# Editing a minibinder against ribosome-recycling factor

The target is ribosome-recycling factor from Verrucomicrobiota, a protein that helps split ribosomes after translation ends. The site is a surface of strands, loops and short helical segments, approached by a 64-residue binder with two helices.

Target sequence: MSAEEILFEAEVTMDKSVDYMIHEFSSVRTGKASPALVENVDVEAYGSSMKLKQLALITTPEPRLLVVQPFDASTVRDIERALKESKIGIQPLVDGKLIRLPIPELSEERRKDLVKSLKQMAEEARVRVRANRRSAMEDAKKMEKAGEATEDQLRDMEAEIQKLTDRFVKSIDEHLERKDAEVMKV

Starting binder sequence: QEFPVSLEEFEEEYRGFIDLIEEYKEKLKSAGGEEAEQIRRIIRVLENGLPMFLEHFIRWLRSQ

This is the structural model for those sequences.
């Protein structure tokens, strides 16, 4: 495995570890209205399954209100049905051409539980990124011991692996801060 | 607190709509009957969405 392959694999693996955390964060409902809550709901329309964001403009005119404006008024009932059958747990209210989704406020106890869960998810991601760093450092040291890299090349590789690690840990911290603020803002 | 739209997010969504419209137009070339009619309806809906995205984006820009 070349130095370039070690660095590339480390970056890919660290990116996957962070992406997994971001996916877990997206499953955490915060009480703040966001298009992300509904944009990927599958809607059966025109004999096809399409994502809600392909059929409607989704806006948040107020912190606890989502508004869905269909591009074609003929799909209002299809969209309403899809929202009712989805697991969002919010009853859609049809208002002429618009569909309103009132988002219930979270209790203080529920907010604390969500923040605790977010922090646990972030720590798990940091652990995965640090394990990826350790694996990449071990591979780089093996290259140097096998005579495939000089001591100076090993030092350069270790510096690059650490830069990757720092970048991905910073990304974890930034996503956690953003999601935590989202939970606490409402 | 408005829908969080950045220029980057808007461009990605807009490009996604353009790409999807072209994909359906390509499928339409080999489709017939009921399938062709369903595809035409989908294209119409997507094309209706473009001016709605643009209008929303213009309002967002003016609010900056």
């Amino acid at each position: 495995m070349s130095a370039e392959e070690i660095l590339f694999e480390a970056e890919v693996t660290m990116d996957k570890s962070v992406d997994y955390m971001i996916h877990e964060f997206s499953s955490v409902r915060t009480g703040k209205a966001s298009p992300a809550l509904v944009e990927n709901v599958d809607v059966e329309a025109y004999g096809s399954s399409m994502k809600l964001k392909q059929l409607a403009l989704i806006t948040t005119p107020e912190p606890r209100l989502l508004v869905v404006q269909p591009f074609d008024a003929s799909t209002v009932r299809d969209i309403e049905r899809a929202l009712k059958e989805s697991k969002i747990g919010i009853q859609p209210l049809v208002d002429g051409k618009l569909i309103r989704l009132p988002i219930p406020e979270l209790s203080e106890e529920r907010r604390k539980d969500l923040v605790k869960s977010l922090k646990q998810m972030a720590e798990e991601a940091r652990v995965r990124v640090r394990a990826n760093r350790r694996s990449a450092m071990e591979d780089a040291k093996k290259m140097e011991k096998a005579g495939e890299a000089t001591e100076d090349q090993l030092r350069d590789m270790e510096a690059e692996i650490q830069k990757l690690t720092d970048r991905f840990v910073k990304s974890i911290d930034e996503h956690l801060e953003r999601k935590d603020a989202e939970v606490m803002k409402v | 607190q408005e829908f969080p739209v950045s220029l980057e997010e808007f461009e990605e969504e807009y490009r996604g709509f353009i790409d999807l419209i072209e994909e359906y137009k390509e499928k339409l070339k080999s489709a017939g009957g009921e399938e062709a009619e369903q595809i035409r309806r989908i294209i119409r809906v997507l094309e209706n969405g473009l001016p709605m995205f643009l209008e929303h984006f213009i309002r967002w820009l003016r609010s900056q």

In the starting complex, binder helix 1 rests on target Q54 and F71, while helix 2 runs across target Y46, M50, L57, Q69, F71 and D72. All structures and outcomes here come from computational prediction of the interface, not from measurement. Every edit is to the binder, and each mutant is built on and compared with the reference, the best design so far.

## 1. Q1→E

Binder Q1, at the tip of the N-terminal loop, only grazes target T60. With glutamate there, predicted affinity is essentially unchanged, and the starting design remains the reference. E1 finds no lasting partner on the target, so the added charge probably has little to act on.

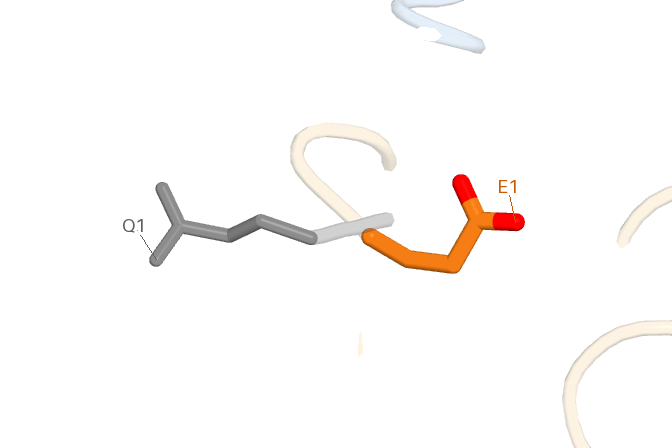
Q1→E, with the old binder overlaid on the new pose and the old side chain gray and the new one orange; target residues, blue in these close-ups, are too distant to be drawn here. Only one of the repeated predictions is pictured each time, with dashes for its possible hydrogen bonds; the description keeps to bonds found in a majority of the models.

## 2. F17→Y/L46→Q

Binder F17 in helix 1 lies against target Q54 and F71, and L46 in helix 2 brushes target M50 and Q54. The predicted effect is neutral, so neither edit is kept. Y17 stays on F71 and hydrogen-bonds to the backbone of target K53, while Q46 bonds to the backbone of Q54. These bonds may only repay the cost of stripping water from the new polar groups.

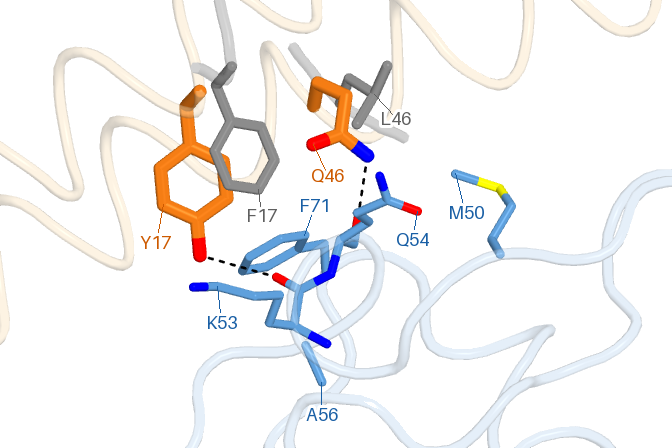
F17→Y/L46→Q beside target M50, K53, Q54, A56 and F71.

## 3. F3→M/E13→Y

Binder F3, in the N-terminal loop, makes slight contact with target P35 and I58, as E13 in helix 1 does with target K53. Predicted affinity falls, and the pair is discarded. The mutant cannot be placed reliably on the target, so there are no contacts to explain the loss or assign it to either edit.

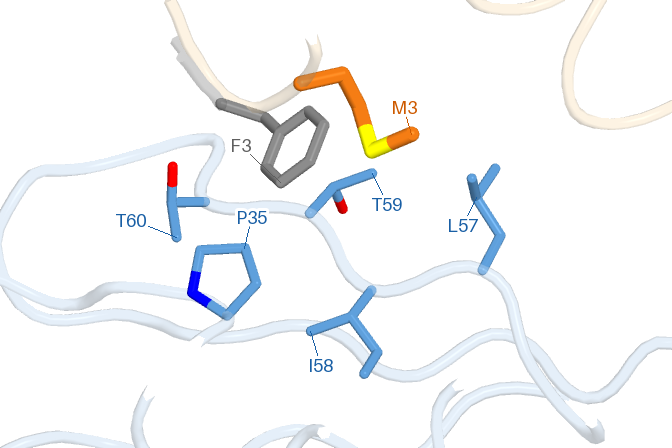
F3→M near target P35, L57, I58, T59 and T60.

## 4. Q1→D

Aspartate replaces the terminal glutamine, which skims target T60. Predicted affinity holds level, and the reference stands. D1 skims T60 just as lightly. With both acidic residues making little difference, this position seems to lie outside the working interface.

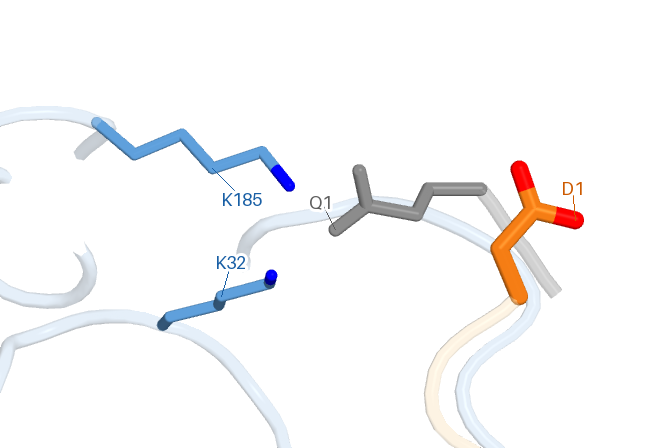
Q1→D with target K32 and K185.

## 5. Q38→N

Binder Q38, early in helix 2, rests on target Y46, and the edit shortens it by one methylene. Predicted affinity rises sharply, making this mutant the reference. N38 still sits on Y46, and the new contacts appear farther along the helix: binder V45 meets target L55, and binder N48 hydrogen-bonds to target D72. The shorter amide may let the whole helix settle more favorably.

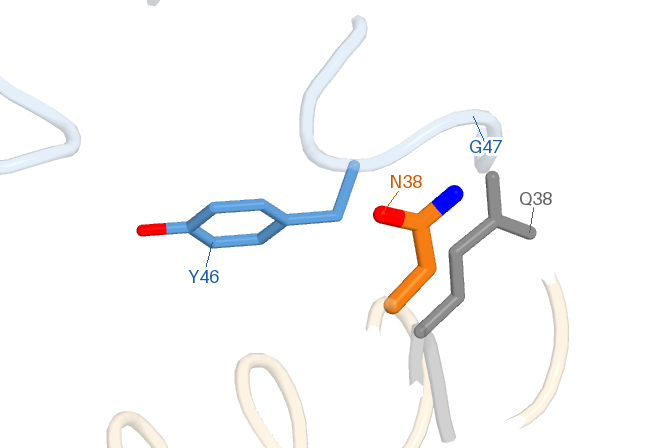
Q38→N next to target Y46 and G47.

## 6. R44→K

Binder R44 in helix 2 makes only glancing contact with target D72. Although lysine keeps the charge, the predicted effect is negative and arginine is retained. K44 has no persistent target contact, and binder N48 loses both its bond to D72 and its packing against target F71. Arginine's longer reach and broad guanidinium group may help position this part of the helix near the acidic loop.

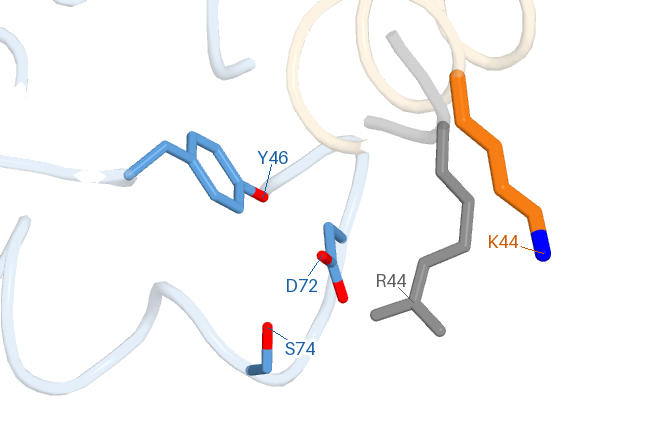
R44→K with target Y46, D72 and S74.

## 7. G49→A

Binder G49, in the middle of helix 2, just reaches target F71. Predicted affinity is lower with alanine, and the glycine stays. The new methyl group does press on F71, but binder V45 leaves target L55, and binder N48 gives up F71 and its bond to D72. Alanine usually suits a helix better than glycine, yet here it probably props the helix away from the target.

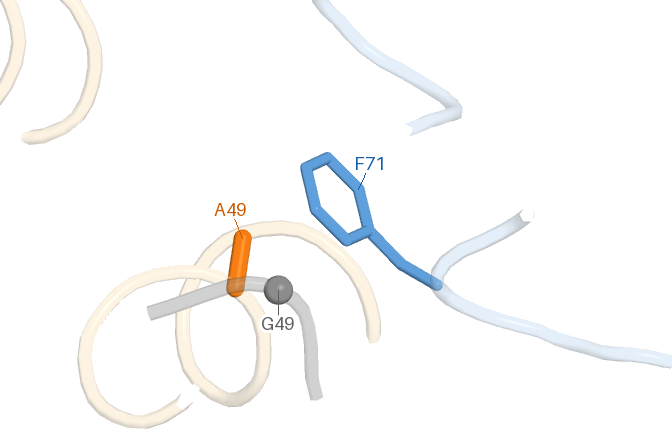
G49→A facing target F71.

## 8. G49→F

The same glycine, at the edge of target F71, becomes phenylalanine. Predicted affinity falls steeply, and the edit is dropped. No trustworthy binding pose emerges. Taken with the alanine result, this suggests that position 49 has little room for a side chain, and that a larger one costs more.

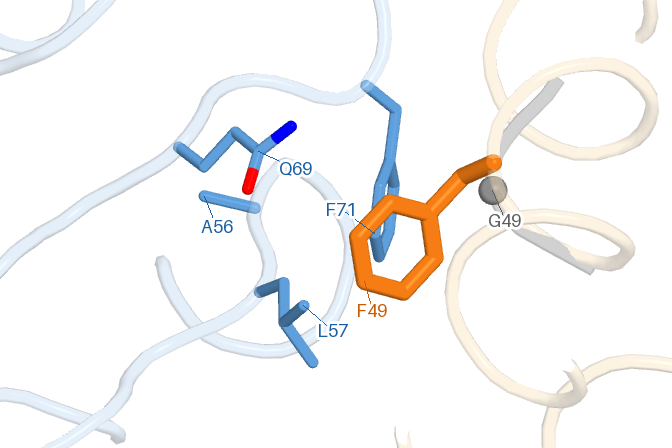
G49→F, overlaid on the reference pose, with target A56, L57, Q69 and F71.

## 9. E13→R

This edit reverses the charge of binder E13, a helix 1 residue with no stable target contact in the current reference. The predicted effect is negative, so glutamate remains. R13 brushes target E39, while the bond from binder N48 to target D72 disappears. The contacts do not explain this distant change, though the earlier tyrosine at position 13 also belongs to a mutant with lower predicted affinity.

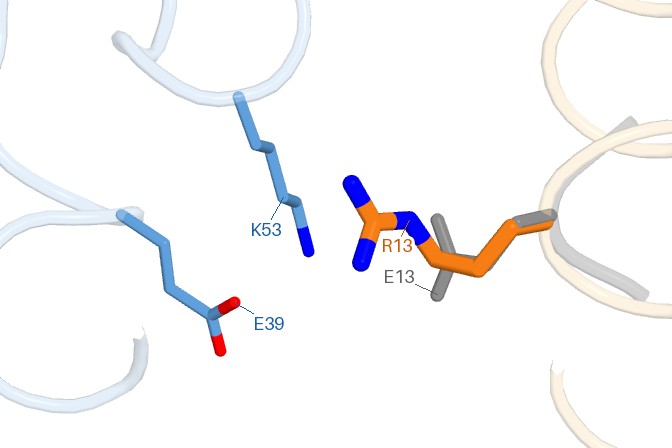
E13→R near target E39 and K53.

## 10. F53→L

Binder F53 in helix 2 lies on target L57 and F71 in the starting design, but in the current reference it merely grazes L57. With leucine, predicted affinity is higher, and the mutant becomes the reference, carrying N38 and L53. L53 nestles against target F71. A smaller, more flexible hydrophobic side chain plausibly fits beside that ring better than a second ring does.

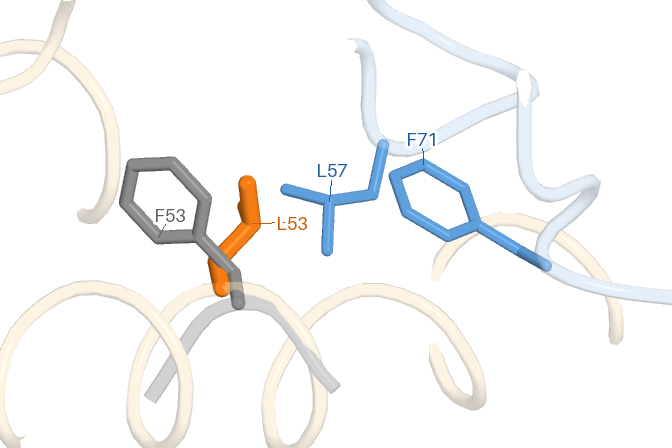
F53→L with target L57 and F71.

## 11. R41→L/R44→K

Of these helix 2 arginines, R41 leans on target Y46, while R44 now has no regular target partner. Predicted affinity falls, and both arginines are kept. L41 still covers Y46 and K44 stays unengaged, but binder N48 loses its bond to target D72 and binder L53 comes off target F71. Because R44→K is unfavorable alone, the loss cannot be pinned on the leucine.

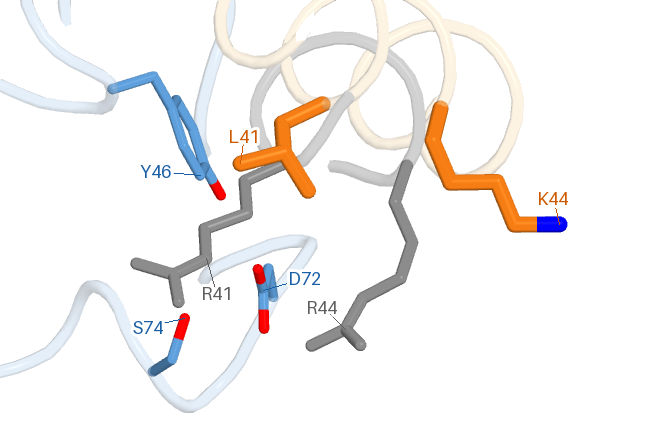
R41→L/R44→K with target Y46, D72 and S74.

## 12. N38→I/L53→I

Isoleucine replaces both binder N38, on target Y46, and binder L53, on target F71. The predicted effect is strongly negative, and the reference is unchanged. Each isoleucine keeps its predecessor's partner, yet binder V45 parts from target L55, and binder N48 from F71 and D72. Branching close to the backbone may disturb how the helix sits, although the two edits cannot be separated.

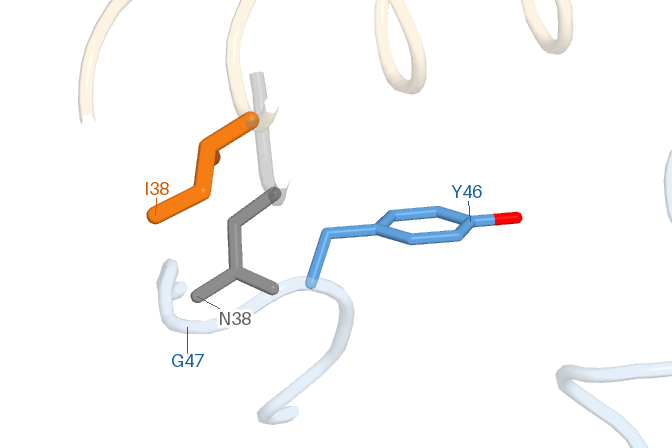
N38→I beside target Y46 and G47.

## 13. Y24→F

Binder Y24 in helix 1 lightly touches target S48 and M50, and the edit removes its hydroxyl. Predicted affinity barely moves, so tyrosine stays. F24 keeps only a faint contact with S48, suggesting that the hydroxyl adds little at this rim of the interface.

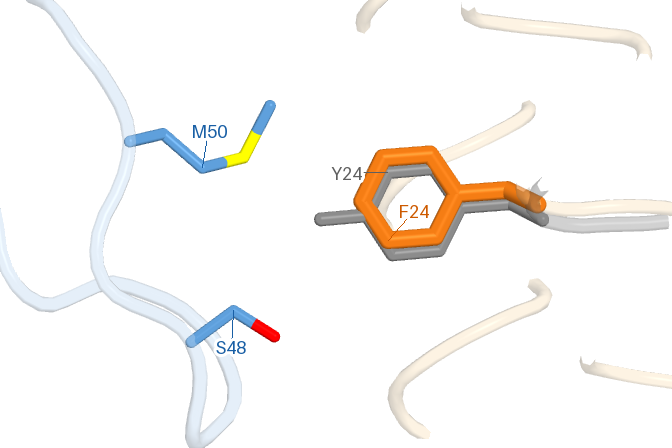
Y24→F near target S48 and M50.

## 14. L20→P

Binder L20 sits within helix 1, against target Q54. Predicted affinity is far lower with proline, which is not adopted. P20 hardly reaches Q54, binder F17 loses that residue too, and binder N48 separates from target F71 and D72. Proline lacks the backbone NH needed for helical hydrogen bonding, so it probably distorts helix 1 as well as removing leucine's bulk.

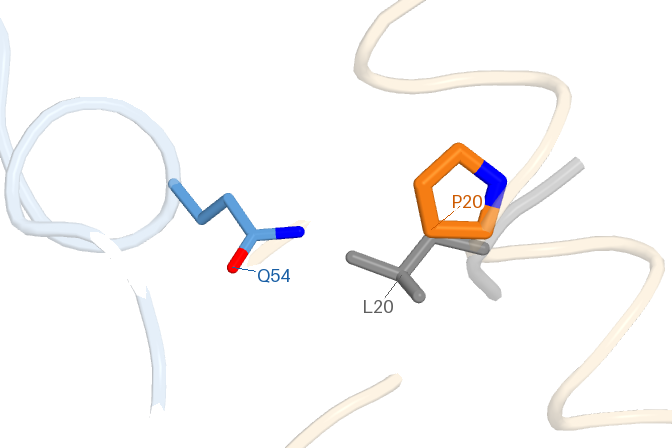
L20→P facing target Q54.

## 15. R44→I/L46→S

In helix 2, binder R44 has no consistent target contact, whereas L46 now packs against target M50 and Q54. Predicted affinity drops substantially, and neither edit goes forward. I44 and S46 both fail to engage the target, binder V45 loses target L55, and binder N48 loses target F71 and D72. Serine is probably too short to fill a space that the longer leucine and glutamine can reach, but losing arginine may also contribute.

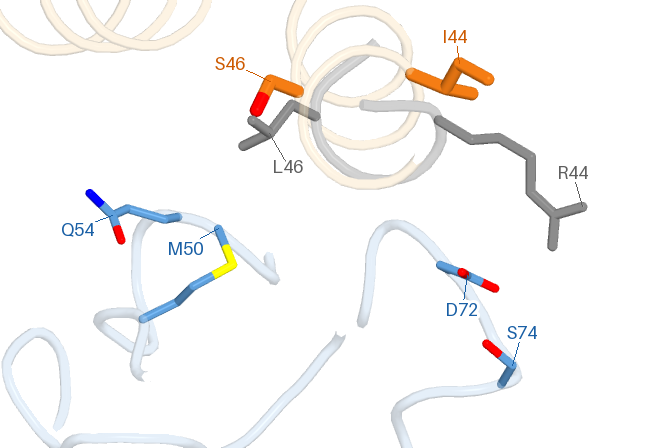
R44→I/L46→S with target M50, Q54, D72 and S74.

## 16. H56→M

Binder H56, late in helix 2, rests against target L57. The predicted effect of methionine is negative, and histidine is retained. M56 reaches target T59 as well as L57, but binder L53 no longer packs on target F71. The longer side chain may gain its peripheral contact at the expense of a more useful central one.

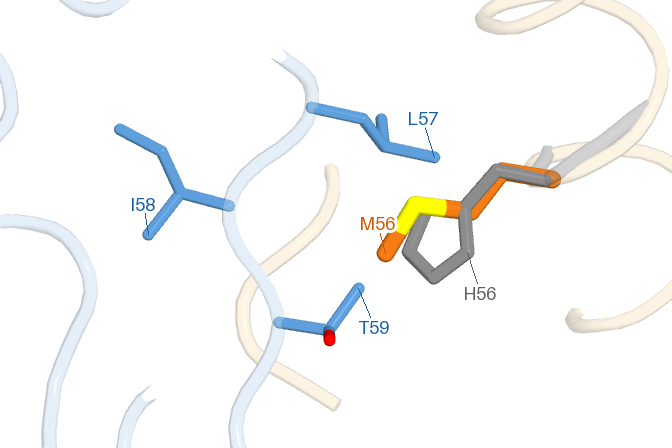
H56→M with target L57, I58 and T59.

## 17. F3→Y/F17→I

Binder F3 in the N-terminal loop now has no settled target contact, while F17 in helix 1 lies on target Q54 and F71. Predicted affinity rises, and this mutant becomes the reference. Y3 lies against target P35 and T60, and I17 keeps Q54 but not F71. Helix 2 also shifts: binder V45 trades target L55 and F71 for T75, M52 gains target L57, and L46 releases target Q54. Tyrosine may anchor the loop, and the smaller isoleucine may give helix 2 room to adjust, but neither edit is tested alone.

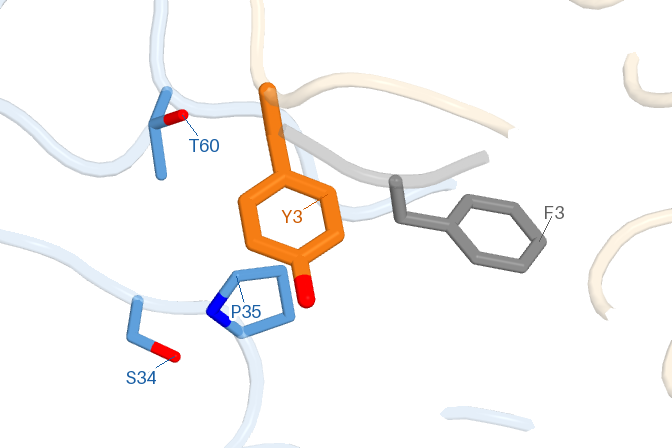
F3→Y, with the old binder overlaid on the new pose, near target S34, P35 and T60.

## What the target favors

The best design overall carries F3→Y/F17→I/Q38→N/F53→L. Its predicted affinity is far higher than that of the starting binder, and its interface is modelled with confidence.

Final binder sequence: QEYPVSLEEFEEEYRGIIDLIEEYKEKLKSAGGEEAENIRRIIRVLENGLPMLLEHFIRWLRSQ

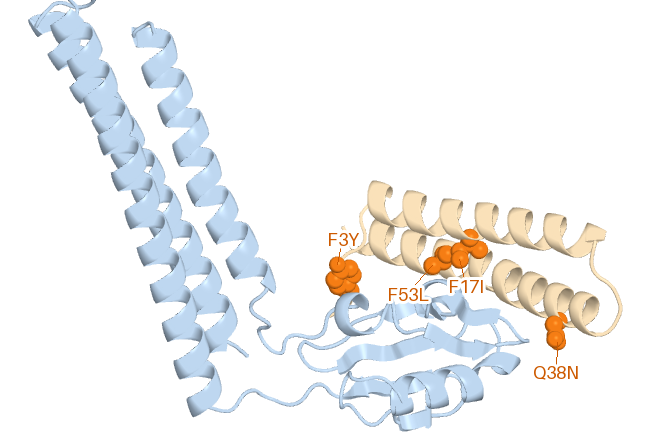
The final complex, with the target pale blue, the binder pale orange and the side chains that differ from the start shown as orange spheres.

The predictions favor an interface carried mainly by helix 2. At one end, binder N38, R41 and I42 surround target Y46, with a short amide preferred at position 38, and the hydrophobic I42 and L46 cover target M50. In the middle, binder V45 meets target D72 and T75, and N48 supplies a hydrogen bond to D72 that many of the less favorable mutants lose. Farther along, binder M52 spans target L57, Q69, P70 and F71, leucine at 53 fits against F71, and H56 rests on L57. Aliphatic I17 and L20 in helix 1 cover target Q54, while the aromatic Y3 reaches target P35 and T60.

The predictions also favor keeping binder G49, R44 and E13, even though they make little direct contact, whereas positions 1 and 24 tolerate the edits tried. They argue against bulk at 49, proline at 20, methionine at 56, paired isoleucines at 38 and 53, and serine at 46 combined with isoleucine at 44. Here, a new local contact tends not to raise predicted affinity if it unseats helix 2 from target F71 and D72.